# Reading an antibody interface with the TRUD domain, one variant at a time

The target was the TRUD domain of tRNA pseudouridine synthase D from Thermus thermophilus, and the binder was an antibody Fv.

Target sequence: GVPNYYGPQRFGLGGLNPVRGYKLVKEGKGRGSPWLKRFLIGSLQSLLFNDWVALRMALGLYDRVVPGDWAKKHATGGEFLVEDPGEAERALRLEISATGPLFGKKYPEAQGEARAIEDEVLARYGLKREEFRARRGARRPIRV

Starting design: VH: QVQLQESGPGLVKPSETLSLTCTVSGFSVSLLILHWVRQAPGKGLEWLGVIHGYGNTNYNTPFTSRLTISVDTSKNQFSLKLSSVTAADTAVYYCARELYGVLDHWGQGTLVTVSS VL: EIVLTQSPDFQSVTPKEKVTITCRASQSVAYFLHWYQQKPDQSPKLLIKHRTTLESGIPSRFSGSGSGTDFTLTINSLEAEDAATYYCQQSLKGRSTFGQGTKLEIK

Predicted structure:
């Protein structure tokens, strides 16, 4: 499997789209159509997912799952909450992979230590989950 | 490789504002997360606060009313201001770069003495 | 507020012996616990990141362990240059706290 990063097209010229999205989220104000505002916030969501992937790698958790992860089964595409540490062996065999957040509303949220890792991605930018309520959240696998 | 250097007056009078800069070379401040940490003579490390290159700040609770941390991208510098200082603010002041929670690069530190 | 309590505050140690320093957090810090060494008149130096990962250039006699609230820095076969003060640091939720420090001296 390879890391499931969002590519540079998502971030616009010079990588500025996430910066504009950040300002919209923190200030609650910005110029542009509702579509443009949603696109810019989406760019920030994608940046945060890429940071989550990088953080998992820094922690040695790229090819691991921990209790509280939402894991994706490669054979079926099914997702499940990891409760049993024994699932670690399935991740090493590439049968399942951890999923990371596209922050938003109404999606399966990580729990426990997995959630703590996602909290750190948000905290890096001074962001809160509530600030993404205009977007539907999703799980995205760390690798494909 | 990123390098950090603190600068500012070594002596500050009580009740005045302590003002320091952290000059960054080898990397853009807009991509950094920078902390200020101090150490009173003979004492341990005390975290003061952090600034993200996007401008977001977080301050240690006892300092929220007196501390301002800022970034100047045009000069590639971070700044610290601590108002209404007393002798208790005498310390070596460090700036340090964060990567995923760790402070992996530290400046040399600068001693600030608060005295009449 | 997360408080980190190190033990011991001070230890006098014979060279070549194993040294263990503990750090206890008042609440879980998950993976976000790090260790630093500071020699007199020097800046702190990163030793261990994220509980267990040795920073590049740090001798393999240093190791870290633990999780959640209880963490340990171990120095296997202490050397004279290891006389220093050691600090743990937590970095949870964009904030930071240091332990009070552990001073090691060589007998």
């Amino acid at each position: 499997g390879v890391p499931n990063y969002y590519g540079p097209q998502r971030f616009g010229l010079g990588g500025l789209n996430p910066v504009r999205g950040y300002k919209l989220v923190k200030e609650g104000k910005g110029r542009g159509s509702p579509w443009l505002k949603r696109f810019l916030i989406g760019s920030l969501q994608s940046l945060l997912f890429n940071d989550w992937v990088a953080l998992r790698m820094a922690l040695g958790l790229y090819d691991r799952v921990v209790p509280g992860d939402w894991a994706k089964k490669h054979a079926t595409g099914g997702e499940f909450l990891v409760e049993d540490p024994g699932e670690a062996e399935r991740a090493l065999r590439l049968e399942i992979s951890a999923t990371g957040p596209l922050f938003g509303k109404k999606y399966p949220e990580a729990q426990g230590e997995a959630r703590a890792i996602e909290d750190e991605v948000l905290a890096r930018y001074g962001l809160k989950r509530e600030e993404f309520r205009a977007r539907r959240g999703a799980r995205r696998p760390i690798r494909v | 490789q990123v390098q950090l250097q603190e600068s500012g007056p070594g002596l500050v009078k009580p009740s005045e504002t302590l003002s320091l800069t952290c000059t960054v070379s080898g990397f853009s401040v807009s991509l950094l997360i920078l902390h200020w940490v101090r150490q009173a003579p003979g004492k341990g490390l005390e975290w003061l606060g952090v600034i993200h290159g996007y401008g977001n700040t977080n301050y240690n609770t006892p300092f929220t009313s007196r501390l301002t941390i800022s970034v100047d991208t045009s000069k590639n510098q971070f700044s610290l201001k601590l108002s209404s200082v007393t002798a208790a603010d005498t310390a070596v002041y460090y700036c340090a770069r964060e990567l995923y929670g760790v402070l992996d690069h530290w400046g040399q530190g600068t001693l600030v003495t608060v005295s009449s | 507020e997360i408080v980190l309590t190190q033990s011991p505050d001070f230890q006098s140690v014979t060279p070549k012996e194993k040294v263990t320093i503990t750090c206890r957090a008042s609440q879980s810090v998950a993976y976000f616990l790090h260790w630093y060494q500071q020699k007199p008149d020097q800046s702190p130096k990163l030793l261990i990141k994220h509980r267990t990962t040795l920073e590049s250039g740090i001798p393999s006699r240093f190791s870290g362990s633990g999780s959640g609230t209880d963490f340990t820095l171990t120095i296997n076969s202490l050397e004279a240059e290891d006389a220093a003060t050691y600090y743990c640091q937590q970095s949870l939720k964009g904030r930071s706290t240091f332990g009070q420090g552990t001073k090691l001296e060589i007998k």

All structures and binding changes here were computed from each variant's modelled interface, not measured. Numbering is sequential along each chain and follows no antibody scheme. Antibody residues are labelled heavy or light, and the rest belong to the target.

The starting design sat across a largely helical surface. Heavy Ile33, heavy His52 and heavy Tyr54 gathered around the target's Arg124 and Tyr125, while heavy Tyr100 rested on Ala54 and Leu55. Light Tyr31, light Phe32 and light His50 covered a leucine-rich patch bordered by Glu113 and Glu120, and the backbone of light Lys93 hydrogen-bonded to Glu120.

Each variant was built on, and compared with, the best design so far, called the template.

## Light Phe32 to Arg

Light Phe32, in CDR-L1, lay against Leu55 and Glu120. Replacing it with arginine was predicted to weaken binding greatly. The complex could not be modelled reliably, so the new contacts are unknown, but a flexible, charged side chain probably made a poor substitute for a ring beside leucine.

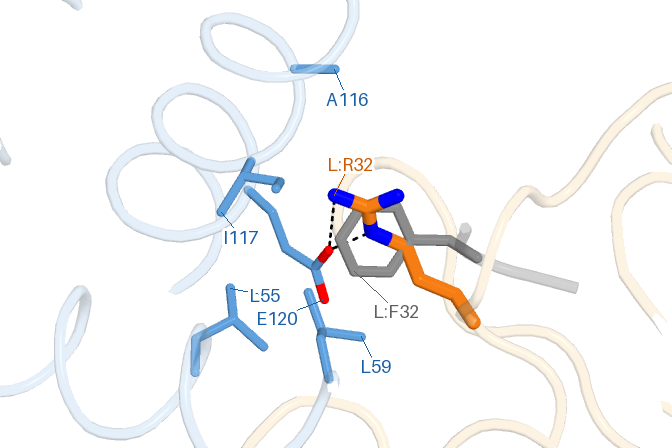
Light Phe32 to Arg, with the old side chain gray, the new one orange and target residues, including Leu55, Ile117 and Glu120, blue. In every panel, a dashed line is a polar contact in that particular model; the discussion ignores those that don't recur across predictions.

## Heavy His52 to Asp and heavy Tyr100 to Trp

Heavy His52, in CDR-H2, touched Arg124 and Tyr125 and hydrogen-bonded to the Arg124 backbone. Heavy Tyr100, in CDR-H3, met Ala54 and Leu55. Substituting both left predicted binding about the same, and the template stayed.

The aspartate only grazed the target, while the tryptophan spread across Asp51, Leu55, Glu120, Val121 and Arg124. A gain at one site may have offset a loss at the other.

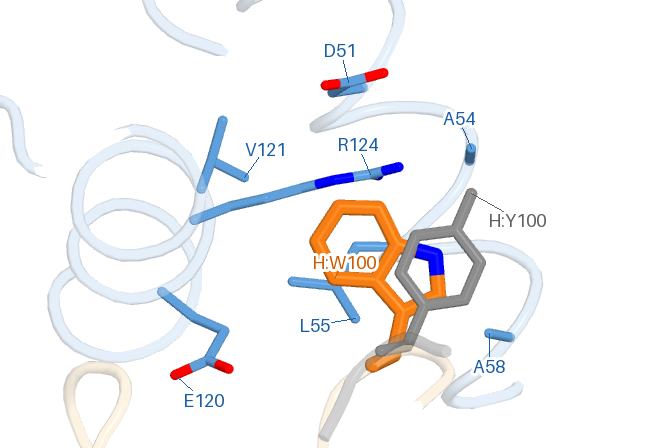
Heavy Tyr100 to Trp among target residues including Asp51, Leu55, Val121 and Arg124.

## Light His50 to Leu

Light His50, in CDR-L2, leaned on Leu59. With leucine in its place, the modelled interface deteriorated sharply.

The leucine reached both Ala58 and Leu59, but heavy Tyr54 lost Val19 and Tyr125, heavy Tyr100 lost Ala54, and heavy Glu98 approached the similarly charged Glu120. A reasonable local match seems to have disturbed the fit of the other chain.

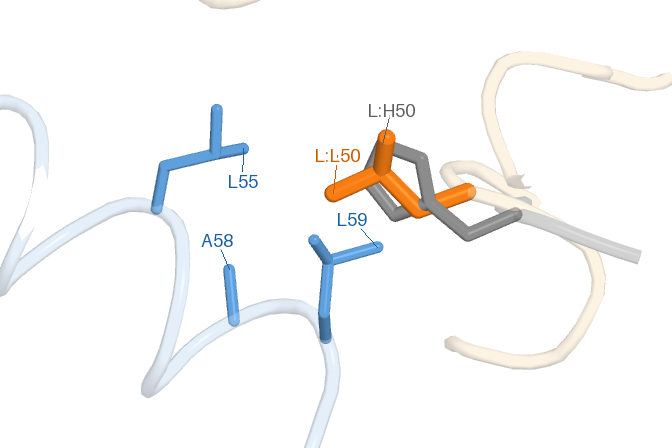
Light His50 to Leu beside target Leu55, Ala58 and Leu59.

## Light Lys93 to Asn

Light Lys93, in CDR-L3, held Glu120 through a backbone hydrogen bond. Asparagine was predicted to strengthen binding, and this variant became the template.

The backbone bond survived, since it needed no positive side chain. Elsewhere, light Ala30 came against Glu113 as light Tyr31 lost its hydrogen bond to that residue. These small shifts do not clearly explain the gain.

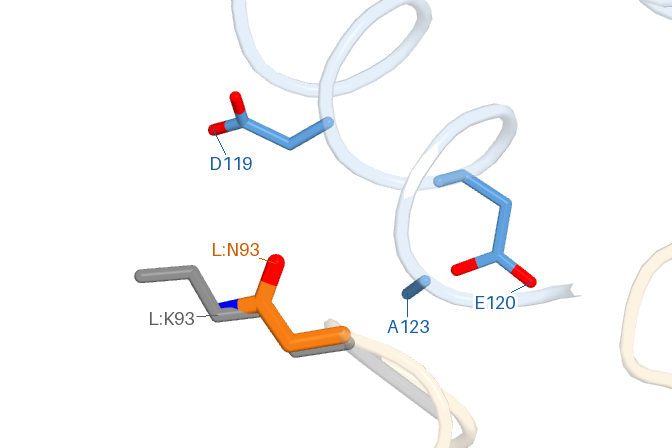
Light Lys93 to Asn near target Asp119, Glu120 and Ala123.

## Heavy Thr57 to Ile

Heavy Thr57, in CDR-H2, had no lasting contact with the target. The modelled interface improved with isoleucine, which was carried forward.

The new side chain made no lasting contact either, although the backbone of light Gly94 gained a hydrogen bond to Glu120. The benefit was presumably indirect, perhaps through the way the loops settled.

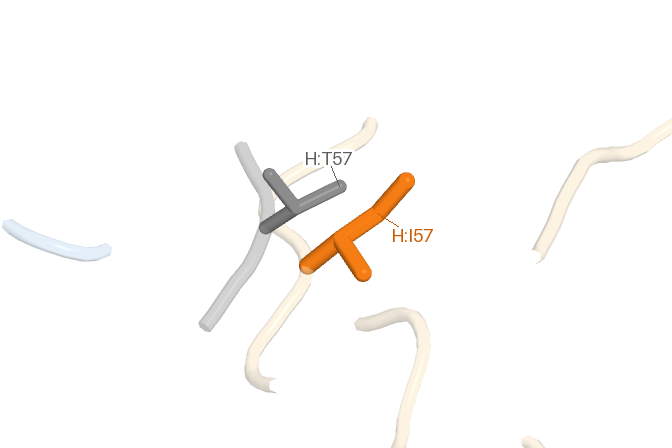
Heavy Thr57 to Ile, with no target residue near enough to draw.

## Heavy Tyr54 to Met and light Gly94 to Met

Heavy Tyr54, in CDR-H2, nestled among Val19, Tyr22 and Tyr125, and light Gly94, in CDR-L3, made the new backbone bond to Glu120. Methionine at both sites was predicted to weaken binding.

Heavy Met54 no longer reached Tyr22, and light Met94 traded the hydrogen bond for contact with Ala123 and Arg124. Either loss could have outweighed the hydrogen bonds gained elsewhere.

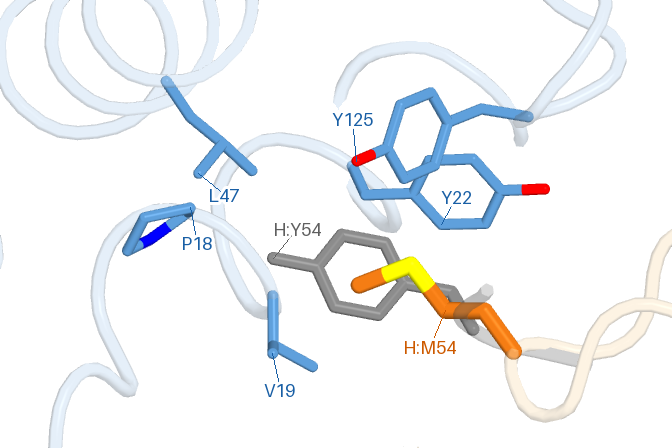
Heavy Tyr54 to Met with target Pro18, Val19, Tyr22, Leu47 and Tyr125.

## Heavy Tyr100 to Met

In this template, heavy Tyr100 covered Ala54, Leu55 and Ala58. When it became methionine, the modelled interface deteriorated.

Methionine touched the same residues, but light Tyr31 lost Ile117 and light Gly94 lost its bond to Glu120. Alanines leave a helix face fairly flat, which may suit a broad ring better than a narrow, flexible chain.

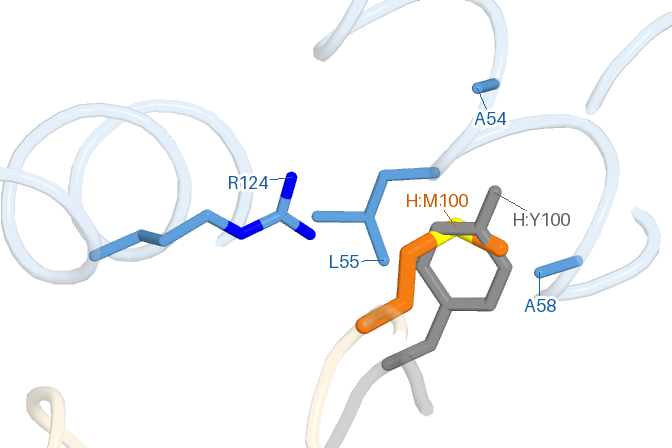
Heavy Tyr100 to Met beside target Ala54, Leu55, Ala58 and Arg124.

## Heavy Asn56 to His

Heavy Asn56, in CDR-H2, rested against Tyr125. Histidine made little difference to predicted binding, so the template was unchanged.

The ring extended to Gly126, and heavy Glu98 formed a salt bridge with Arg124. However, heavy Tyr100 lost Ala58 and light Gly94 lost its hydrogen bond, so the changes may have cancelled out.

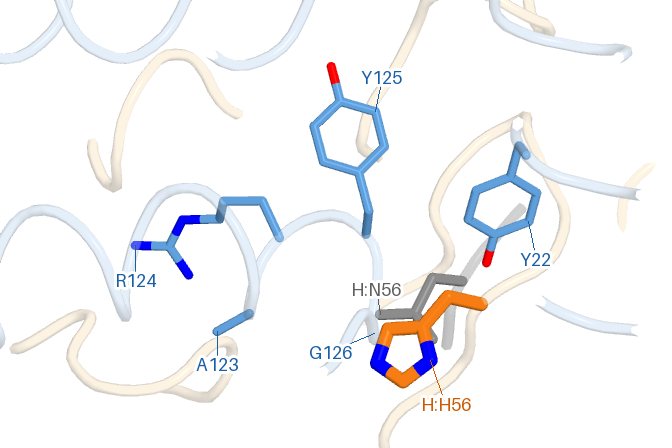
Heavy Asn56 to His near target residues including Arg124, Tyr125 and Gly126.

## Heavy Ile33 to Ser and heavy Asn56 to His

This variant repeated the histidine substitution beside Tyr125 and also replaced heavy Ile33, a CDR-H1 residue that only brushed Arg124. Together they were predicted to strengthen binding, and both entered the template.

Heavy Ser33 hydrogen-bonded to Arg124, while the Gly126 contact and the heavy Glu98 salt bridge appeared again. Because histidine alone had been neutral, the gain points to serine, by itself or in partnership. A small polar group probably suits the charged end of arginine better than a branched hydrocarbon does.

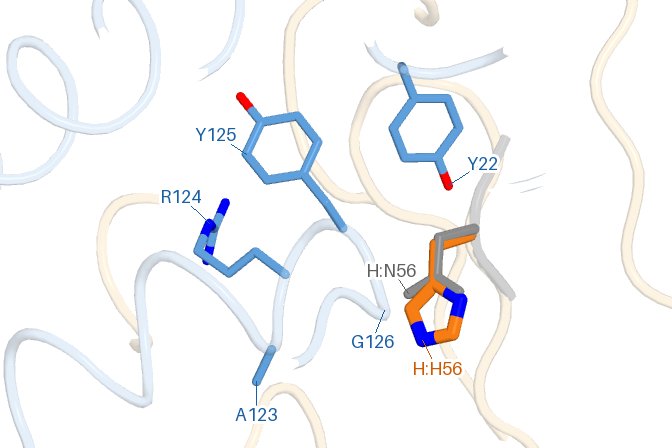
Heavy Asn56 to His in the paired variant, with target Tyr22 and Ala123 through Gly126.

## Heavy Ser33 to Glu and heavy Tyr100 to Ile

Heavy Ser33 was bonded to Arg124, and heavy Tyr100 lay over Ala54, Leu55 and Ala58. The modelled interface deteriorated when both were replaced.

Heavy Glu33 made a salt bridge with Arg124 and heavy Ile100 kept the tyrosine's partners, but light Arg51 lost a salt bridge with Glu113. Given the earlier methionine result, removing the ring is a plausible cause, though the glutamate may have contributed.

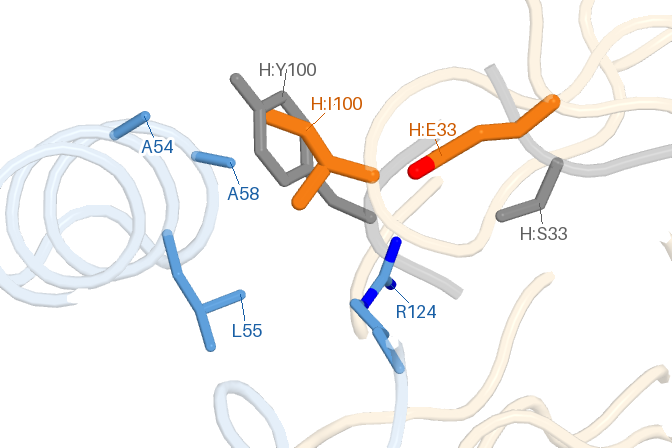
Heavy Tyr100 to Ile and heavy Ser33 to Glu with target Ala54, Leu55, Ala58 and Arg124.

## Heavy Leu32 to Ala and heavy Gly53 to Pro

Heavy Leu32, in CDR-H1, made no consistent target contact, and heavy Gly53, in CDR-H2, skimmed Arg124 and Tyr125. Predicted binding held roughly level, and the pair was not kept.

The alanine stayed out of the interface, the proline met Arg124, and heavy Tyr54 reached Pro18. This extra packing may have balanced the loss of the polar links from heavy Ser33 and heavy Glu98 to Arg124.

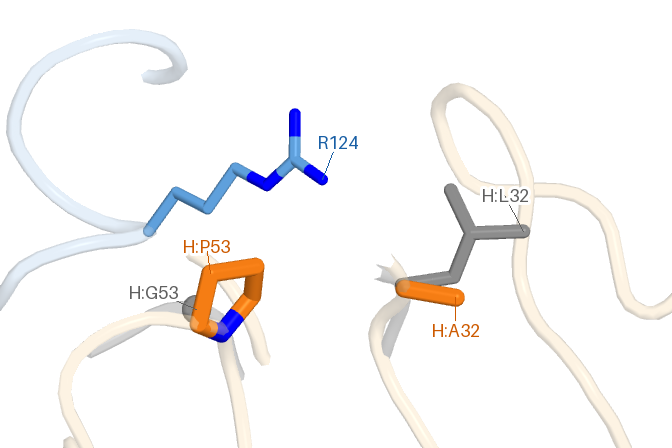
Heavy Gly53 to Pro and heavy Leu32 to Ala, shown with target Arg124.

## Light Tyr31 to Phe

Light Tyr31, in CDR-L1, sat among Leu59, Leu61, Glu113 and Ile117. Removing its hydroxyl left the modelled interface about as good as before, and the template retained tyrosine.

Phenylalanine kept the same neighbours, suggesting that the ring did most of the work. The heavy Ser33 hydrogen bond and the light Arg51 salt bridge disappeared at no evident cost.

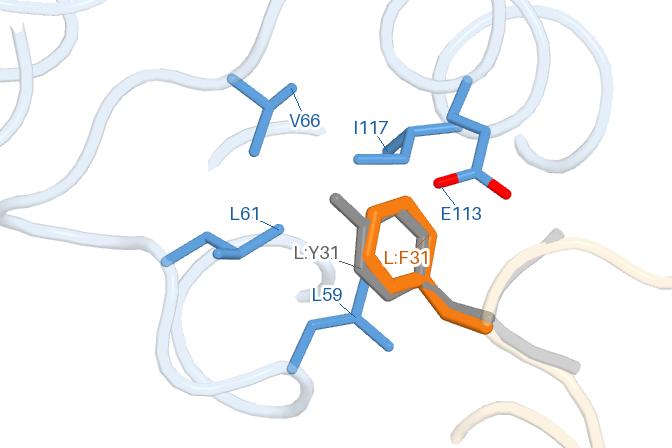
Light Tyr31 to Phe among target Leu59, Leu61, Val66, Glu113 and Ile117.

## Heavy Gly53 to Pro

Heavy Gly53, at the fringe of Arg124 and Tyr125, was next replaced on its own. There was no appreciable change in predicted binding, so the template stood.

Proline made similarly faint contact. Heavy Tyr54 gained Pro18 and heavy His56 gained Arg124, while heavy Ser33 lost its hydrogen bond. The loop apparently tolerated a stiffer backbone without profiting from it.

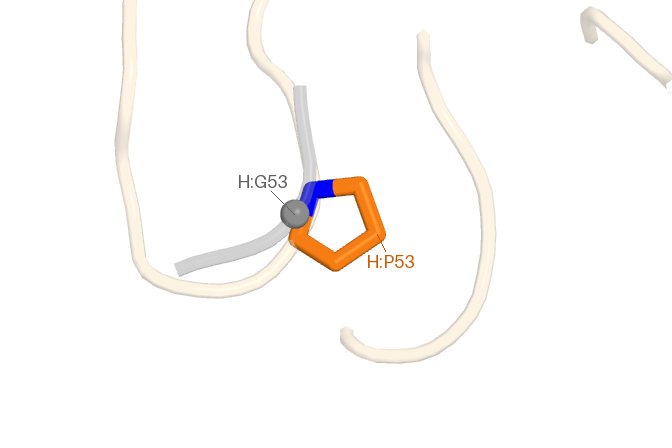
Heavy Gly53 to Pro, with no target residue close enough to be shown.

## Light Ser91 to Lys

Light Ser91, in CDR-L3, was just within reach of Glu120. Lysine here was predicted to weaken binding.

It formed a salt bridge with Glu120, but the bridges from heavy Glu98 to Arg124 and from light Arg51 to Glu113 vanished, as did the light Gly94 hydrogen bond. Fitting in the long side chain probably cost the surrounding polar network more than the new charge pair repaid.

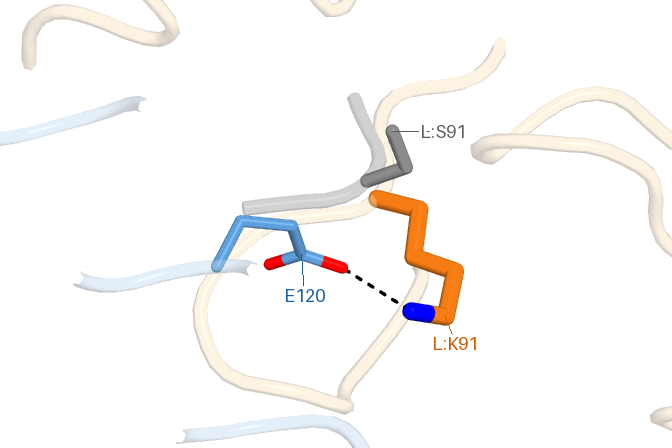
Light Ser91 to Lys beside target Glu120.

## Heavy His56 to Leu and light Tyr31 to Lys

Heavy His56 lay along Tyr125 and Gly126, while light Tyr31 contacted Leu59, Leu61, Glu113 and Ile117. With both substituted, the modelled interface deteriorated severely.

Heavy Leu56 kept the same partners, but light Lys31 retained only Leu59, and heavy Tyr100 slipped off Leu55 and Ala58. Placing a charge on a mostly hydrophobic patch is the likelier cause, although neither substitution was tested alone.

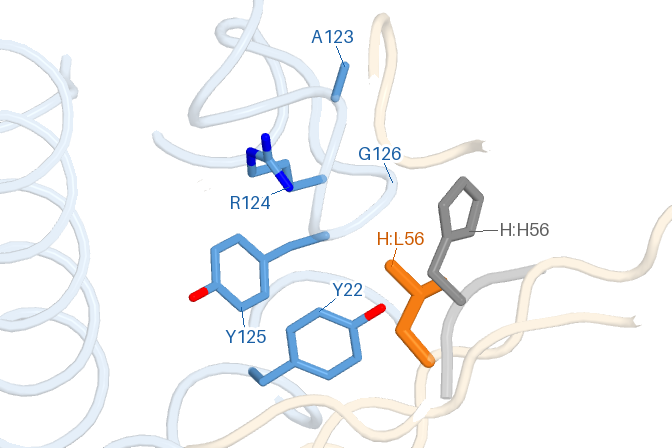
Heavy His56 to Leu near target residues including Tyr22, Tyr125 and Gly126.

## Heavy Gly53 to Pro and heavy Gly101 to Thr

Both glycines made only glancing contact, heavy Gly53 with Arg124 and Tyr125, and heavy Gly101, in CDR-H3, with Arg124. Replacing them was predicted to strengthen binding slightly, and both substitutions were kept.

The proline stayed peripheral, while the threonine settled against Glu120. Since proline alone had been neutral, threonine probably supplied the gain by filling space, perhaps with the proline's help. Heavy Glu98 also moved close to Glu120, and repulsion may have limited the benefit.

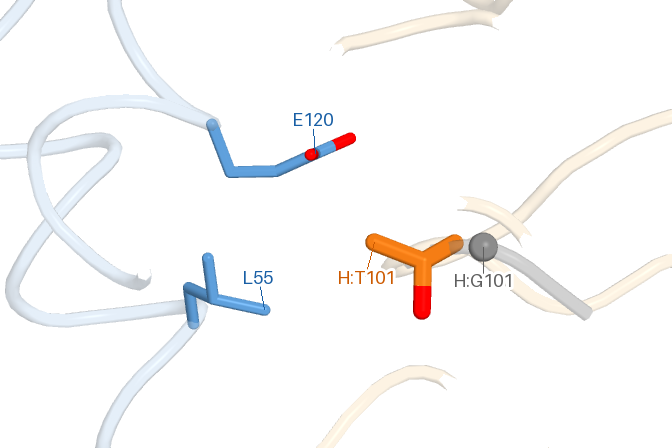
Heavy Gly101 to Thr beside target Leu55 and Glu120.

## The final design

That last variant was the best overall. It carried heavy Ile33 to Ser, heavy Gly53 to Pro, heavy Asn56 to His, heavy Thr57 to Ile, heavy Gly101 to Thr and light Lys93 to Asn. Its interface was modelled with confidence, and it was predicted to bind far more strongly than the starting design.

Final design: VH: QVQLQESGPGLVKPSETLSLTCTVSGFSVSLLSLHWVRQAPGKGLEWLGVIHPYGHINYNTPFTSRLTISVDTSKNQFSLKLSSVTAADTAVYYCARELYTVLDHWGQGTLVTVSS VL: EIVLTQSPDFQSVTPKEKVTITCRASQSVAYFLHWYQQKPDQSPKLLIKHRTTLESGIPSRFSGSGSGTDFTLTINSLEAEDAATYYCQQSLNGRSTFGQGTKLEIK

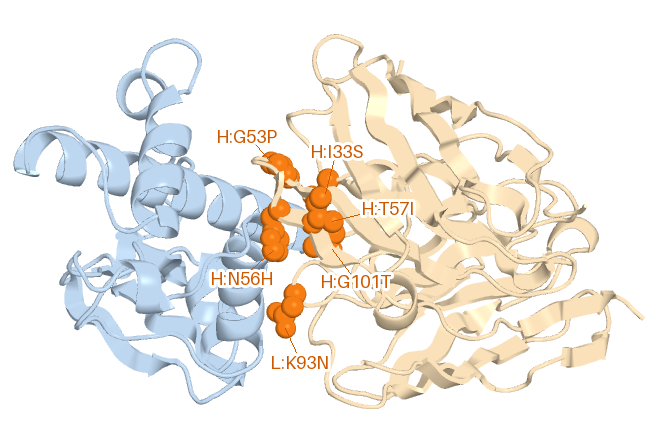
The whole final complex, with the target pale blue, the antibody pale orange and side chains that differ from the start as orange spheres.

## What this target wants from a binder

The predictions favored rings over the target's hydrophobic patches: light Phe32 on Leu55 and Ile117, light His50 on Ala58 and Leu59, and heavy Tyr100 on Ala54, Leu55 and Ala58. Tyrosine or phenylalanine served at light position 31. Heavy Tyr54 also seemed suited to the pocket around Tyr22, though it was only replaced as part of a pair.

Around the target's charges, the models preferred compact polar residues, with heavy Ser33 beside Arg124, and heavy Thr101 and the backbones of light Asn93 and light Gly94 beside Glu120. Salt bridges from heavy Glu98 to Arg124 and from light Arg51 to Glu113 completed the interface, and heavy Ile57 helped from outside it.

The predictions argued against long, charged side chains at light positions 32 and 91, and probably 31, and against trading interface rings for aliphatic chains. An added salt bridge or hydrophobic contact did not guarantee a better modelled interface, so each substitution is best judged by what it preserves across both chains as well as what it adds.